Biochemist: The target is a bacterial DUF2283 domain-containing protein: MKDFKVIYDEEEDILYIAKEGKEEEVVELSPGVNVELDSSGKLIGIELFNASAILKDVIEPLDKRIKAA

The starting antibody Fv, numbered sequentially along each chain, is: VH: QVQLVQSGGGVVQPRRSLRLSCAASGFTFGDAVMHWVRQAPGKGLEWVAVIDHDGSEKYYADSVKGRFTVSRDNSKNTLYLQMNSLRAEDTSVYYCARQSGARISKSPLGVYSLTWGQGTLVTVSS VL: QPVLTQPPSASGSPGQRVTISCSGSSSYTGRAAVNWYQQLPGTAPKLLIYSNIFRRSGVPDRFSGSKSGTSASLAISGLQSEDEAVYYCAAADSSVIGGVVFGGGTKLTVL

Co-folded model of the target and the binder:
């Protein structure tokens, strides 16, 4: 896998944006937001916990704008 | 919804072989890291093996290394555990499990949470 | 090999709050994400909490996870008779790539 894939885990509500690679380090950017880095420090993945709350914060404002148009 | 339907268990004599199967549905099997975990009767959970999405990486607990082989057939959405040289201490309920994270990780912060099949009993007895 | 230590048993009356601990070595456990599983009698384990504090979809708010230093905790408030089960903590096993270590399990009795 040479490009990033988007994987949603419905049971845990985790959004995963990841590509092929061997993870060396995981860094917590903030609660529920992790990045996965390889041995060269390159980004190979992003983990978003409680992702439906994040999507709601984006989708609801966007939906309101579409309907008002 | 994740579904893992297990088969292939039973009673087997020591030093014999058995192959367990785990048929997956409700998720993209070819993207998933898969595990085997076992539980001896009346005992706790013991991790057994992991396999990455395409089968290129496999890792085993020391207790089974050299005797058990995990494999997968992504065209059939099926995970396998080949158990050779079985011993009495291998008697357990064997669970297949899907890992929520997309990769096998060496980080303590990695996502290792599991969704489990219903288990299949393997009894190794003379 | 890493070891996750849980009390072998815990108990509480209906409506009470019970806390189950999970502890390991300071350097690794302090950084490790802890998951919690519920195993009802005769069934497969079921994920309750992942990454220390996040509830799996459909798990009630009365189940909560926390972590302080090298110790993680599962709290169950408003205890109900159906909460009688064995509870396992789990974390990545530092001794084998991709491996998972489980605590010994805590048998919760509802009095």
């Amino acid at each position: 896998m040479k490009d990033f894939k988007v994987i949603y885990d419905e049971e845990e509500d985790i959004l995963y944006i990841a590509k092929e690679g061997k993870e060396e380090e995981v860094v917590e950017l903030s609660p529920g937001v992790n990045v996965e880095l390889d041995s060269s420090g390159k980004l190979i993945g992003i983990e978003l916990f409680n992702a439906s709350a994040i999507l709601k914060d984006v989708i609801e404002p966007l939906d309101k704008r579409i309907k008002a148009a | 919804q994740v579904q893992l339907v297990q088969s292939g268990g039973g009673v087997v004599q020591p030093r014999r072989s058995l192959r367990l199967s785990c048929a997956a549905s409700g998720f993209t099997f070819g993207d998933a890291v898969m595990h085997w975990v076992r539980q001896a009767p009346g005992k706790g959970l013991e991790w057994v093996a992991v396999i990455d999405h395409d089968g290129s990486e496999k890792y085993y607990a020391d207790s089974v290394k050299g005797r058990f082989t995990v494999s997968r057939d992504n065209s059939k959405n099926t995970l396998y555990l080949q158990m050779n040289s079985l011993r009495a201490e291998d008697t357990s309920v064997y669970y297949c499990a899907r890992q929520s994270g997309a990769r096998i990780s060496k980080s303590p912060l990695g996502v290792y949470s599991l969704t489990w099949g219903q288990g299949t009993l393997v009894t190794v007895s003379s | 090999q890493p070891v996750l230590t849980q009390p072998p048993s815990a108990s509480g009356s209906p409506g009470q709050r019970v806390t189950i601990s999970c502890s390991g070595s300071s350097s690794y456990t302090g950084r490790a994400a802890v998951n919690w599983y519920q195993q009802l009698p005769g069934t497969a384990p079921k994920l309750l909490i992942y990454s220390n504090i996040f509830r799996r979809s459909g798990v009630p708010d009365r189940f909560s996870g926390s972590k302080s230093g090298t110790s993680a905790s599962l709290a169950i408030s408003g205890l109900q008779s159906e909460d009688e089960a064995v509870y396992y903590c789990a974390a990545a096993d530092s001794s084998v790539i991709g491996g998972v270590v489980f605590g010994g399990g805590t048998k919760l009795t509802v009095l």

Structural biologist: Every structure and binding outcome here is computed rather than measured.

Biochemist: What happens with heavy D31Y and heavy S113L together?

Structural biologist: The pair is predicted to weaken binding. In the template, D31 in CDR-H1 forms a salt bridge with target K5, and S113 in CDR-H3 hydrogen-bonds to target E12. Neither new side chain can make its predecessor's bond, but the mutant has no reliable pose, and either could be responsible.

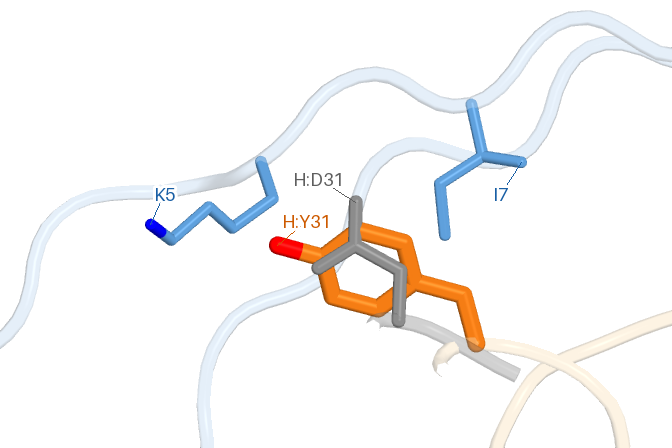
Heavy D31Y near target K5 and I7, with the old side chain gray, the new one orange and target residues blue. Each close-up shows one of several predicted models, with close polar atoms joined by dashes; the discussion ignores those that don't recur across predictions.

Biochemist: And light F54M?

Structural biologist: The predicted effect is negative. F54 in CDR-L2 lies against target G32, F49 and N50. Methionine's contacts are uncertain because the mutant cannot be placed confidently, but a flexible chain may cover this patch less well than a flat ring.

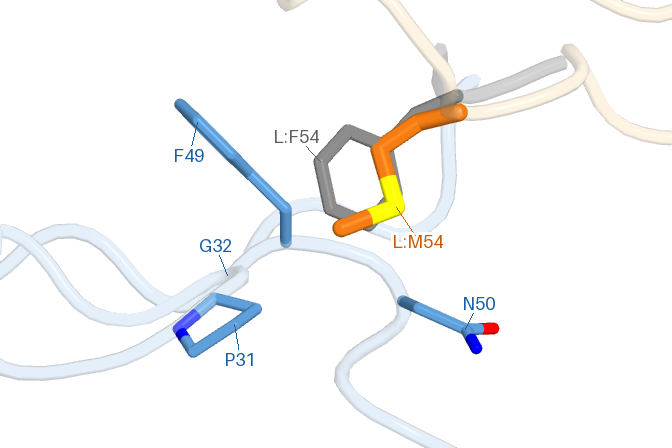
Light F54M beside target P31, G32, F49 and N50.

Biochemist: How about heavy R103V with heavy K106E?

Structural biologist: That is predicted to be severely damaging. In CDR-H3, R103 hydrogen-bonds to the backbone of target K19, G21 and I44 and pairs with E36, while K106 pairs with target E24. No trustworthy pose emerges, but trading two positive charges for a short hydrophobe and an acid plausibly suits this acidic surface poorly.

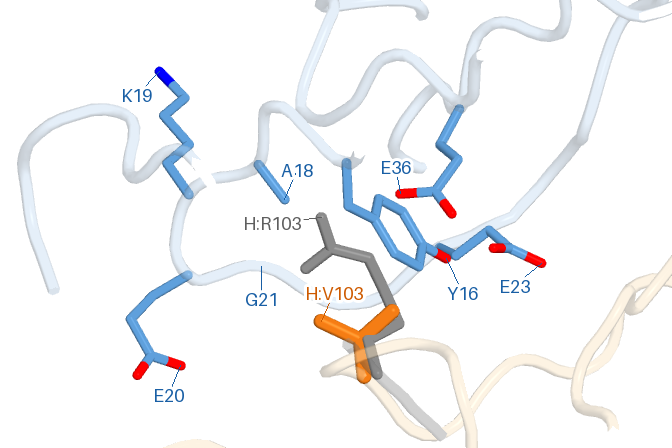
Heavy R103V, laid onto the template's pose, near target K19, G21, E23 and E36.

Biochemist: What about heavy S113L with light F54Y?

Structural biologist: They are expected to reduce affinity. Leucine cannot keep the serine's hydrogen bond to target E12. Tyrosine preserves the ring that meets target G32, F49 and N50, but adds a hydroxyl. With the pose unresolved, I cannot separate their effects.

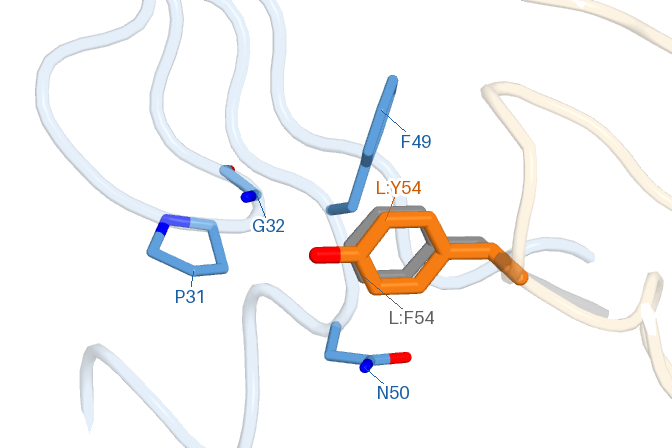
Light F54Y with target P31, G32, F49 and N50.

Biochemist: What does heavy Y112R do?

Structural biologist: It is predicted to be advantageous, and this mutant becomes the template. Neither residue at this CDR-H3 position touches the target steadily, although heavy R98 gains a salt bridge with target E12. The benefit may be indirect, through loop shape or extra positive charge near an acidic target.

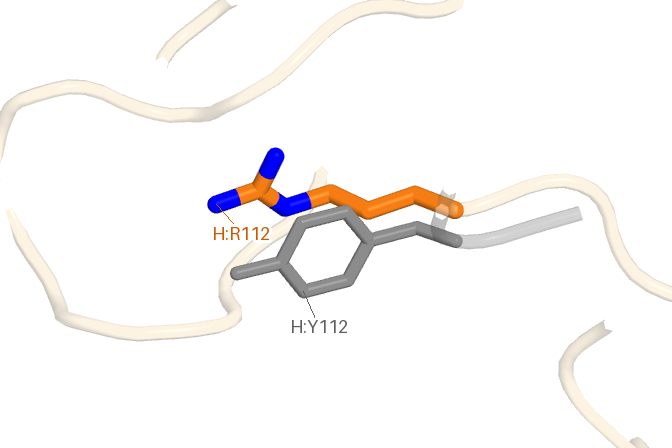
Heavy Y112R, with no target residue close enough to draw.

Biochemist: Suppose we take heavy R103H and light S51R?

Structural biologist: The predicted effect is strongly negative. Histidine keeps the bond to target K19's backbone but loses those to G21 and I44, and the E36 salt bridge becomes a hydrogen bond. It probably lacks arginine's reach and dependable charge. Light R51 in CDR-L2 rests on target F49 as serine does, while light S57 loses hydrogen bonds to the backbone of target E10 and E11. Both replacements may contribute.

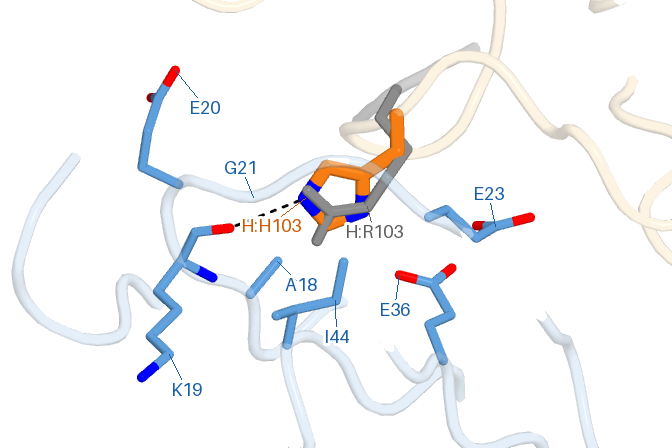
Heavy R103H among target K19, G21, E23, E36 and I44.

Biochemist: And heavy G101M with heavy A102F?

Structural biologist: Together they are predicted to strengthen binding, and both enter the template. In CDR-H3, A102 only grazes target I7, Y16 and A18, whereas phenylalanine packs against all three and K19. Methionine trades glycine's backbone hydrogen bond to target Y16 for packing against Y16 and E47. Fuller coverage of this largely hydrophobic patch is a likely explanation, though the credit belongs to the pair.

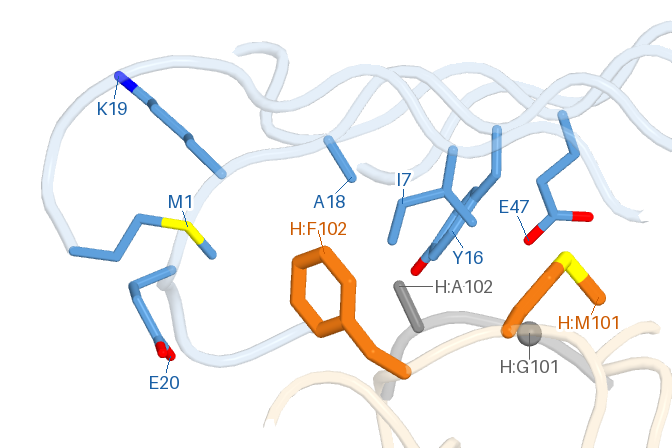
Heavy A102F and G101M near target I7, Y16, A18, K19 and E47.

Biochemist: How do heavy H53Y and heavy L114A fare?

Structural biologist: The combination is predicted to be damaging. H53 in CDR-H2 hydrogen-bonds to target E20, while tyrosine merely leans against it. At CDR-H3 position 114, leucine has no steady contact and alanine just brushes target E12, but neighboring heavy S113 loses its bond to E12. Those polar losses may outweigh a new bond from heavy T115 to target E11.

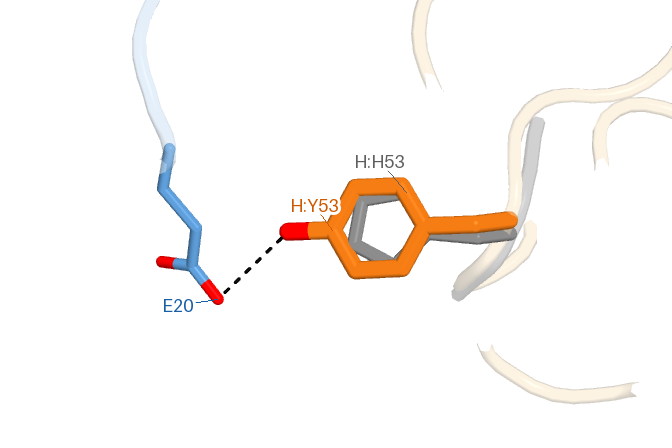
Heavy H53Y next to target E20.

Biochemist: What about heavy A32Y with heavy M101G, which restores the glycine?

Structural biologist: This is expected to enhance affinity, so both are carried forward. Tyrosine in CDR-H1 reaches target I7, with which alanine has no steady contact. Glycine gives up methionine's packing and hardly meets target Y16, but heavy V111 now contacts target E47, and heavy R103 regains packing against target E36. The ring may extend the hydrophobic contact while glycine lets the loop settle, though neither replacement is isolated.

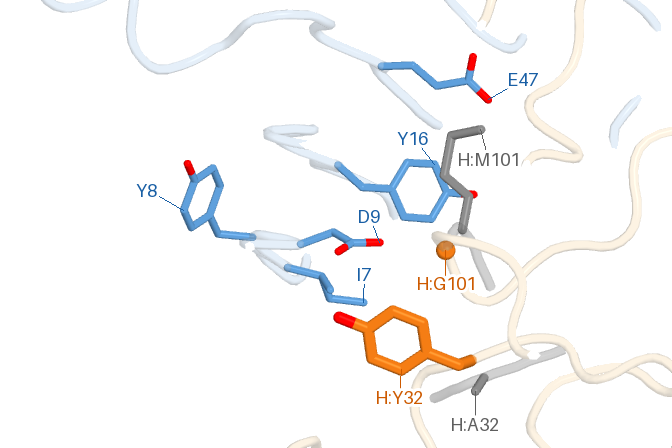
Heavy M101G and A32Y near target I7, Y8, D9, Y16 and E47.

Biochemist: And heavy D31I with heavy F102A?

Structural biologist: They are predicted to weaken binding greatly. Isoleucine keeps aspartate's contact with target I7 but cannot form the K5 salt bridge. F102 spans target I7, Y16, A18, K19 and E20, while alanine retains only Y16. Heavy Y32 also loses touch with I7, so both a charge pair and much of the packing are gone.

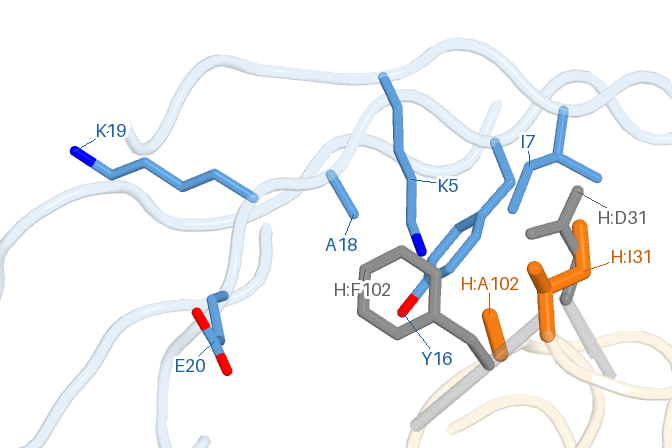
Heavy F102A and D31I with target K5, I7, Y16, A18, K19 and E20.

Biochemist: What comes of heavy S100N and heavy L109A, both in CDR-H3?

Structural biologist: The predicted effect is negative. S100 hydrogen-bonds to target D9 in this template, while asparagine instead rests against target I14. Alanine preserves leucine's contact with target V26 and its backbone bond to N34, though with less hydrophobic surface. Heavy V111 also loses target E47. The missing bond or the thinner packing could explain it.

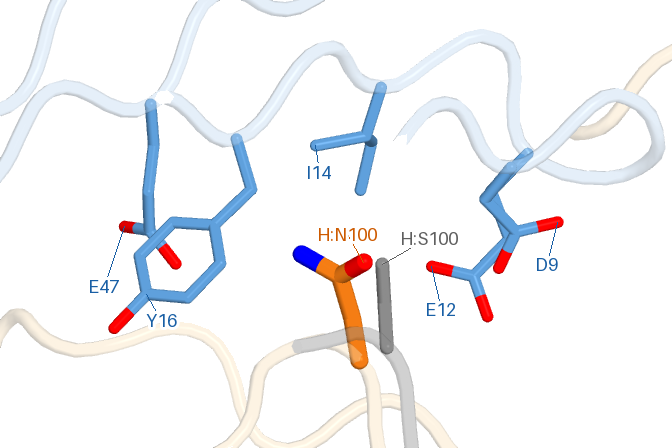
Heavy S100N near target D9, E12, I14, Y16 and E47.

Biochemist: How about heavy F102A with heavy S113G?

Structural biologist: That mutant is expected to reduce affinity sharply. Of the ring's contacts, alanine again keeps only target Y16, and glycine has no hydroxyl to bond with target E12. Heavy S100 picks up a bond to E12, apparently without making up for the losses.

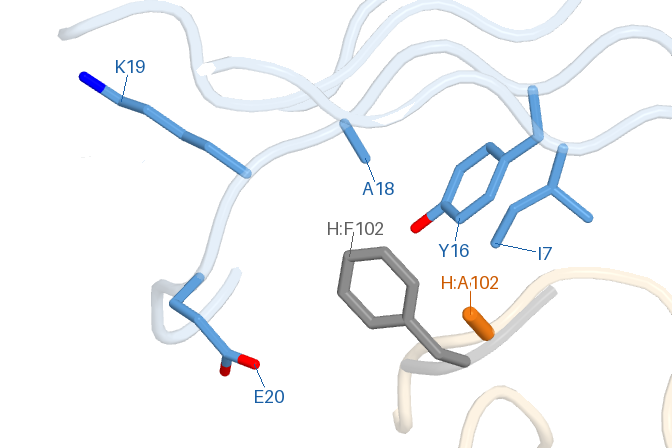
Heavy F102A beside target I7, Y16, A18, K19 and E20.

Biochemist: And heavy F102N with heavy S113A?

Structural biologist: The pair is predicted to be highly damaging. Asparagine touches target I7 and hydrogen-bonds to Y16, but leaves A18, K19 and E20. Alanine drops the serine's bond to target E12, which heavy R98 and T115 now engage. Since E12 still has partners, I suspect a small polar group is a poor substitute for the ring.

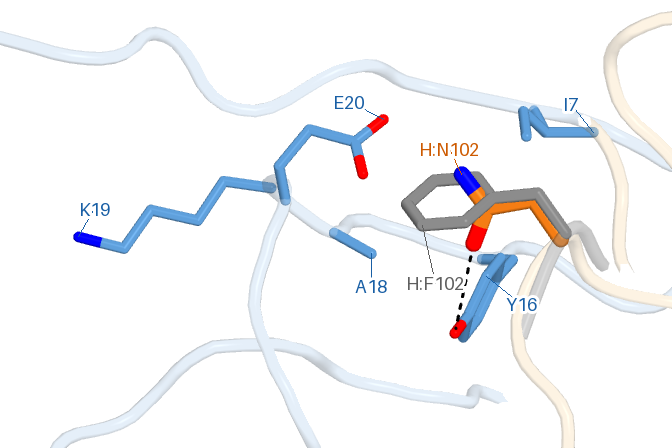
Heavy F102N facing target I7, Y16, A18, K19 and E20.

Biochemist: What does heavy D31L do alone?

Structural biologist: It is predicted to weaken binding. Leucine maintains the contact with target I7 but forfeits the K5 salt bridge, and heavy F102 loses target Y16 and K19, although heavy S100 and G101 gain hydrogen bonds. This single replacement suggests that aspartate's charge matters, consistent with the tyrosine and isoleucine mutants.

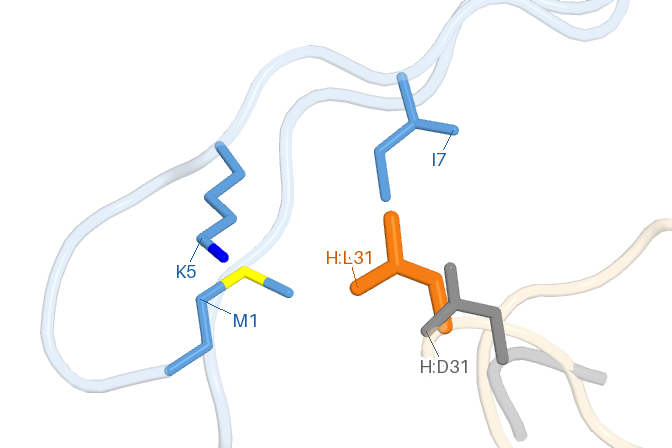
Heavy D31L near target M1, K5 and I7.

Biochemist: And heavy L114K?

Structural biologist: It is expected to reduce affinity. Both side chains only skim target E12, lysine forms no salt bridge, and heavy L109 gains contact with target E28. The contacts do not explain the result, but they show that a nearby acid does not guarantee a charge pair.

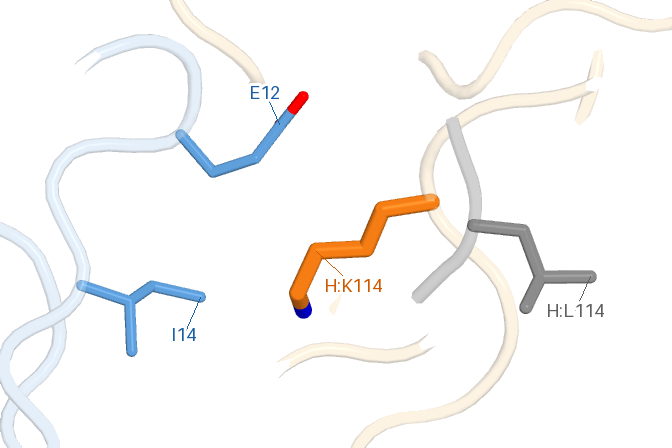
Heavy L114K beside target E12 and I14.

Biochemist: What about heavy F102A with heavy S113D?

Structural biologist: The predicted effect is strongly negative. Alanine makes only glancing contact with target I7 and Y16. Aspartate replaces the serine's hydrogen bond with a negative charge close to target D9 and E12. Lost packing and repulsion probably combine, despite heavy R98 and T115 engaging E12.

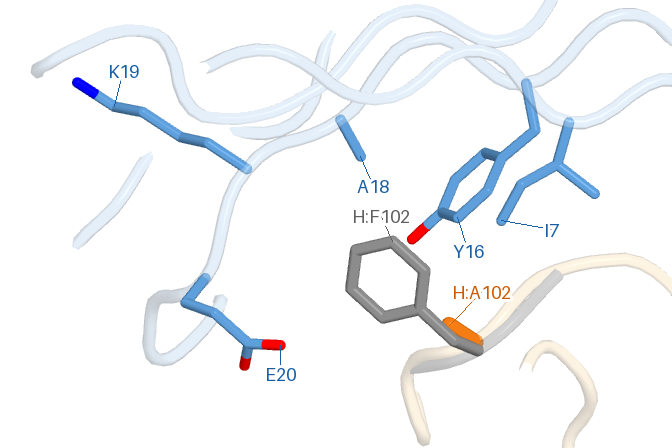
Heavy F102A near target I7, Y16, A18, K19 and E20.

Biochemist: Which design comes out best overall?

Structural biologist: The template carrying heavy A32Y, A102F and Y112R, with heavy G101 restored. It has a confidently modelled interface and is predicted to bind far better than the starting design. Its sequence is: VH: QVQLVQSGGGVVQPRRSLRLSCAASGFTFGDYVMHWVRQAPGKGLEWVAVIDHDGSEKYYADSVKGRFTVSRDNSKNTLYLQMNSLRAEDTSVYYCARQSGFRISKSPLGVRSLTWGQGTLVTVSS VL: QPVLTQPPSASGSPGQRVTISCSGSSSYTGRAAVNWYQQLPGTAPKLLIYSNIFRRSGVPDRFSGSKSGTSASLAISGLQSEDEAVYYCAAADSSVIGGVVFGGGTKLTVL

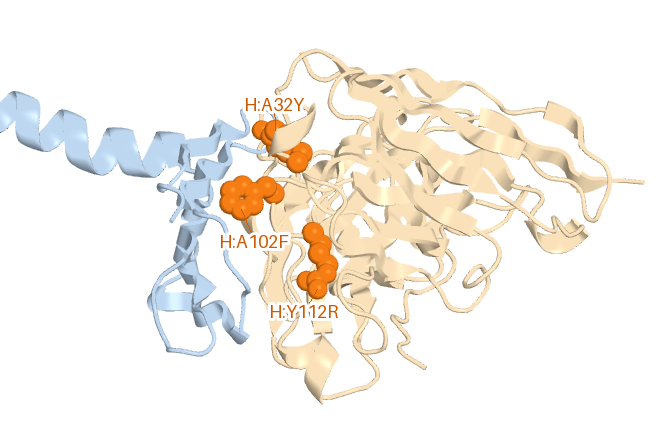
The whole final complex, with the target pale blue, the binder pale orange and side chains that differ from the start as orange spheres.

Biochemist: So what does this target want from a binder?

Structural biologist: The predictions favor aromatic packing surrounded by well-placed charges. Heavy F102 covers the target patch around I7, Y16 and A18, with heavy Y32 joining it at I7, while light Y50 and F54 meet target F49. Every mutant that removes F102 fares far worse in the predictions, although each carries a second replacement.

Around those rings, they favor arginine at heavy 103 for the target's backbone and E36, lysine at heavy 106 for target E24, and aspartate at heavy 31 for target K5. Hydrogen-bond donors appear to suit heavy H53, S100 and S113, which face target E20, D9 and E12. Apart from D31, that evidence comes from paired replacements. Arginine is also favored at heavy 112, without direct contact.

They argue against shrinking heavy F102 or R103, swapping light F54 for methionine, trading charge pairs for hydrophobic bulk, and putting acids beside the target's acids. Nor is positive charge favored everywhere, as heavy L114K shows.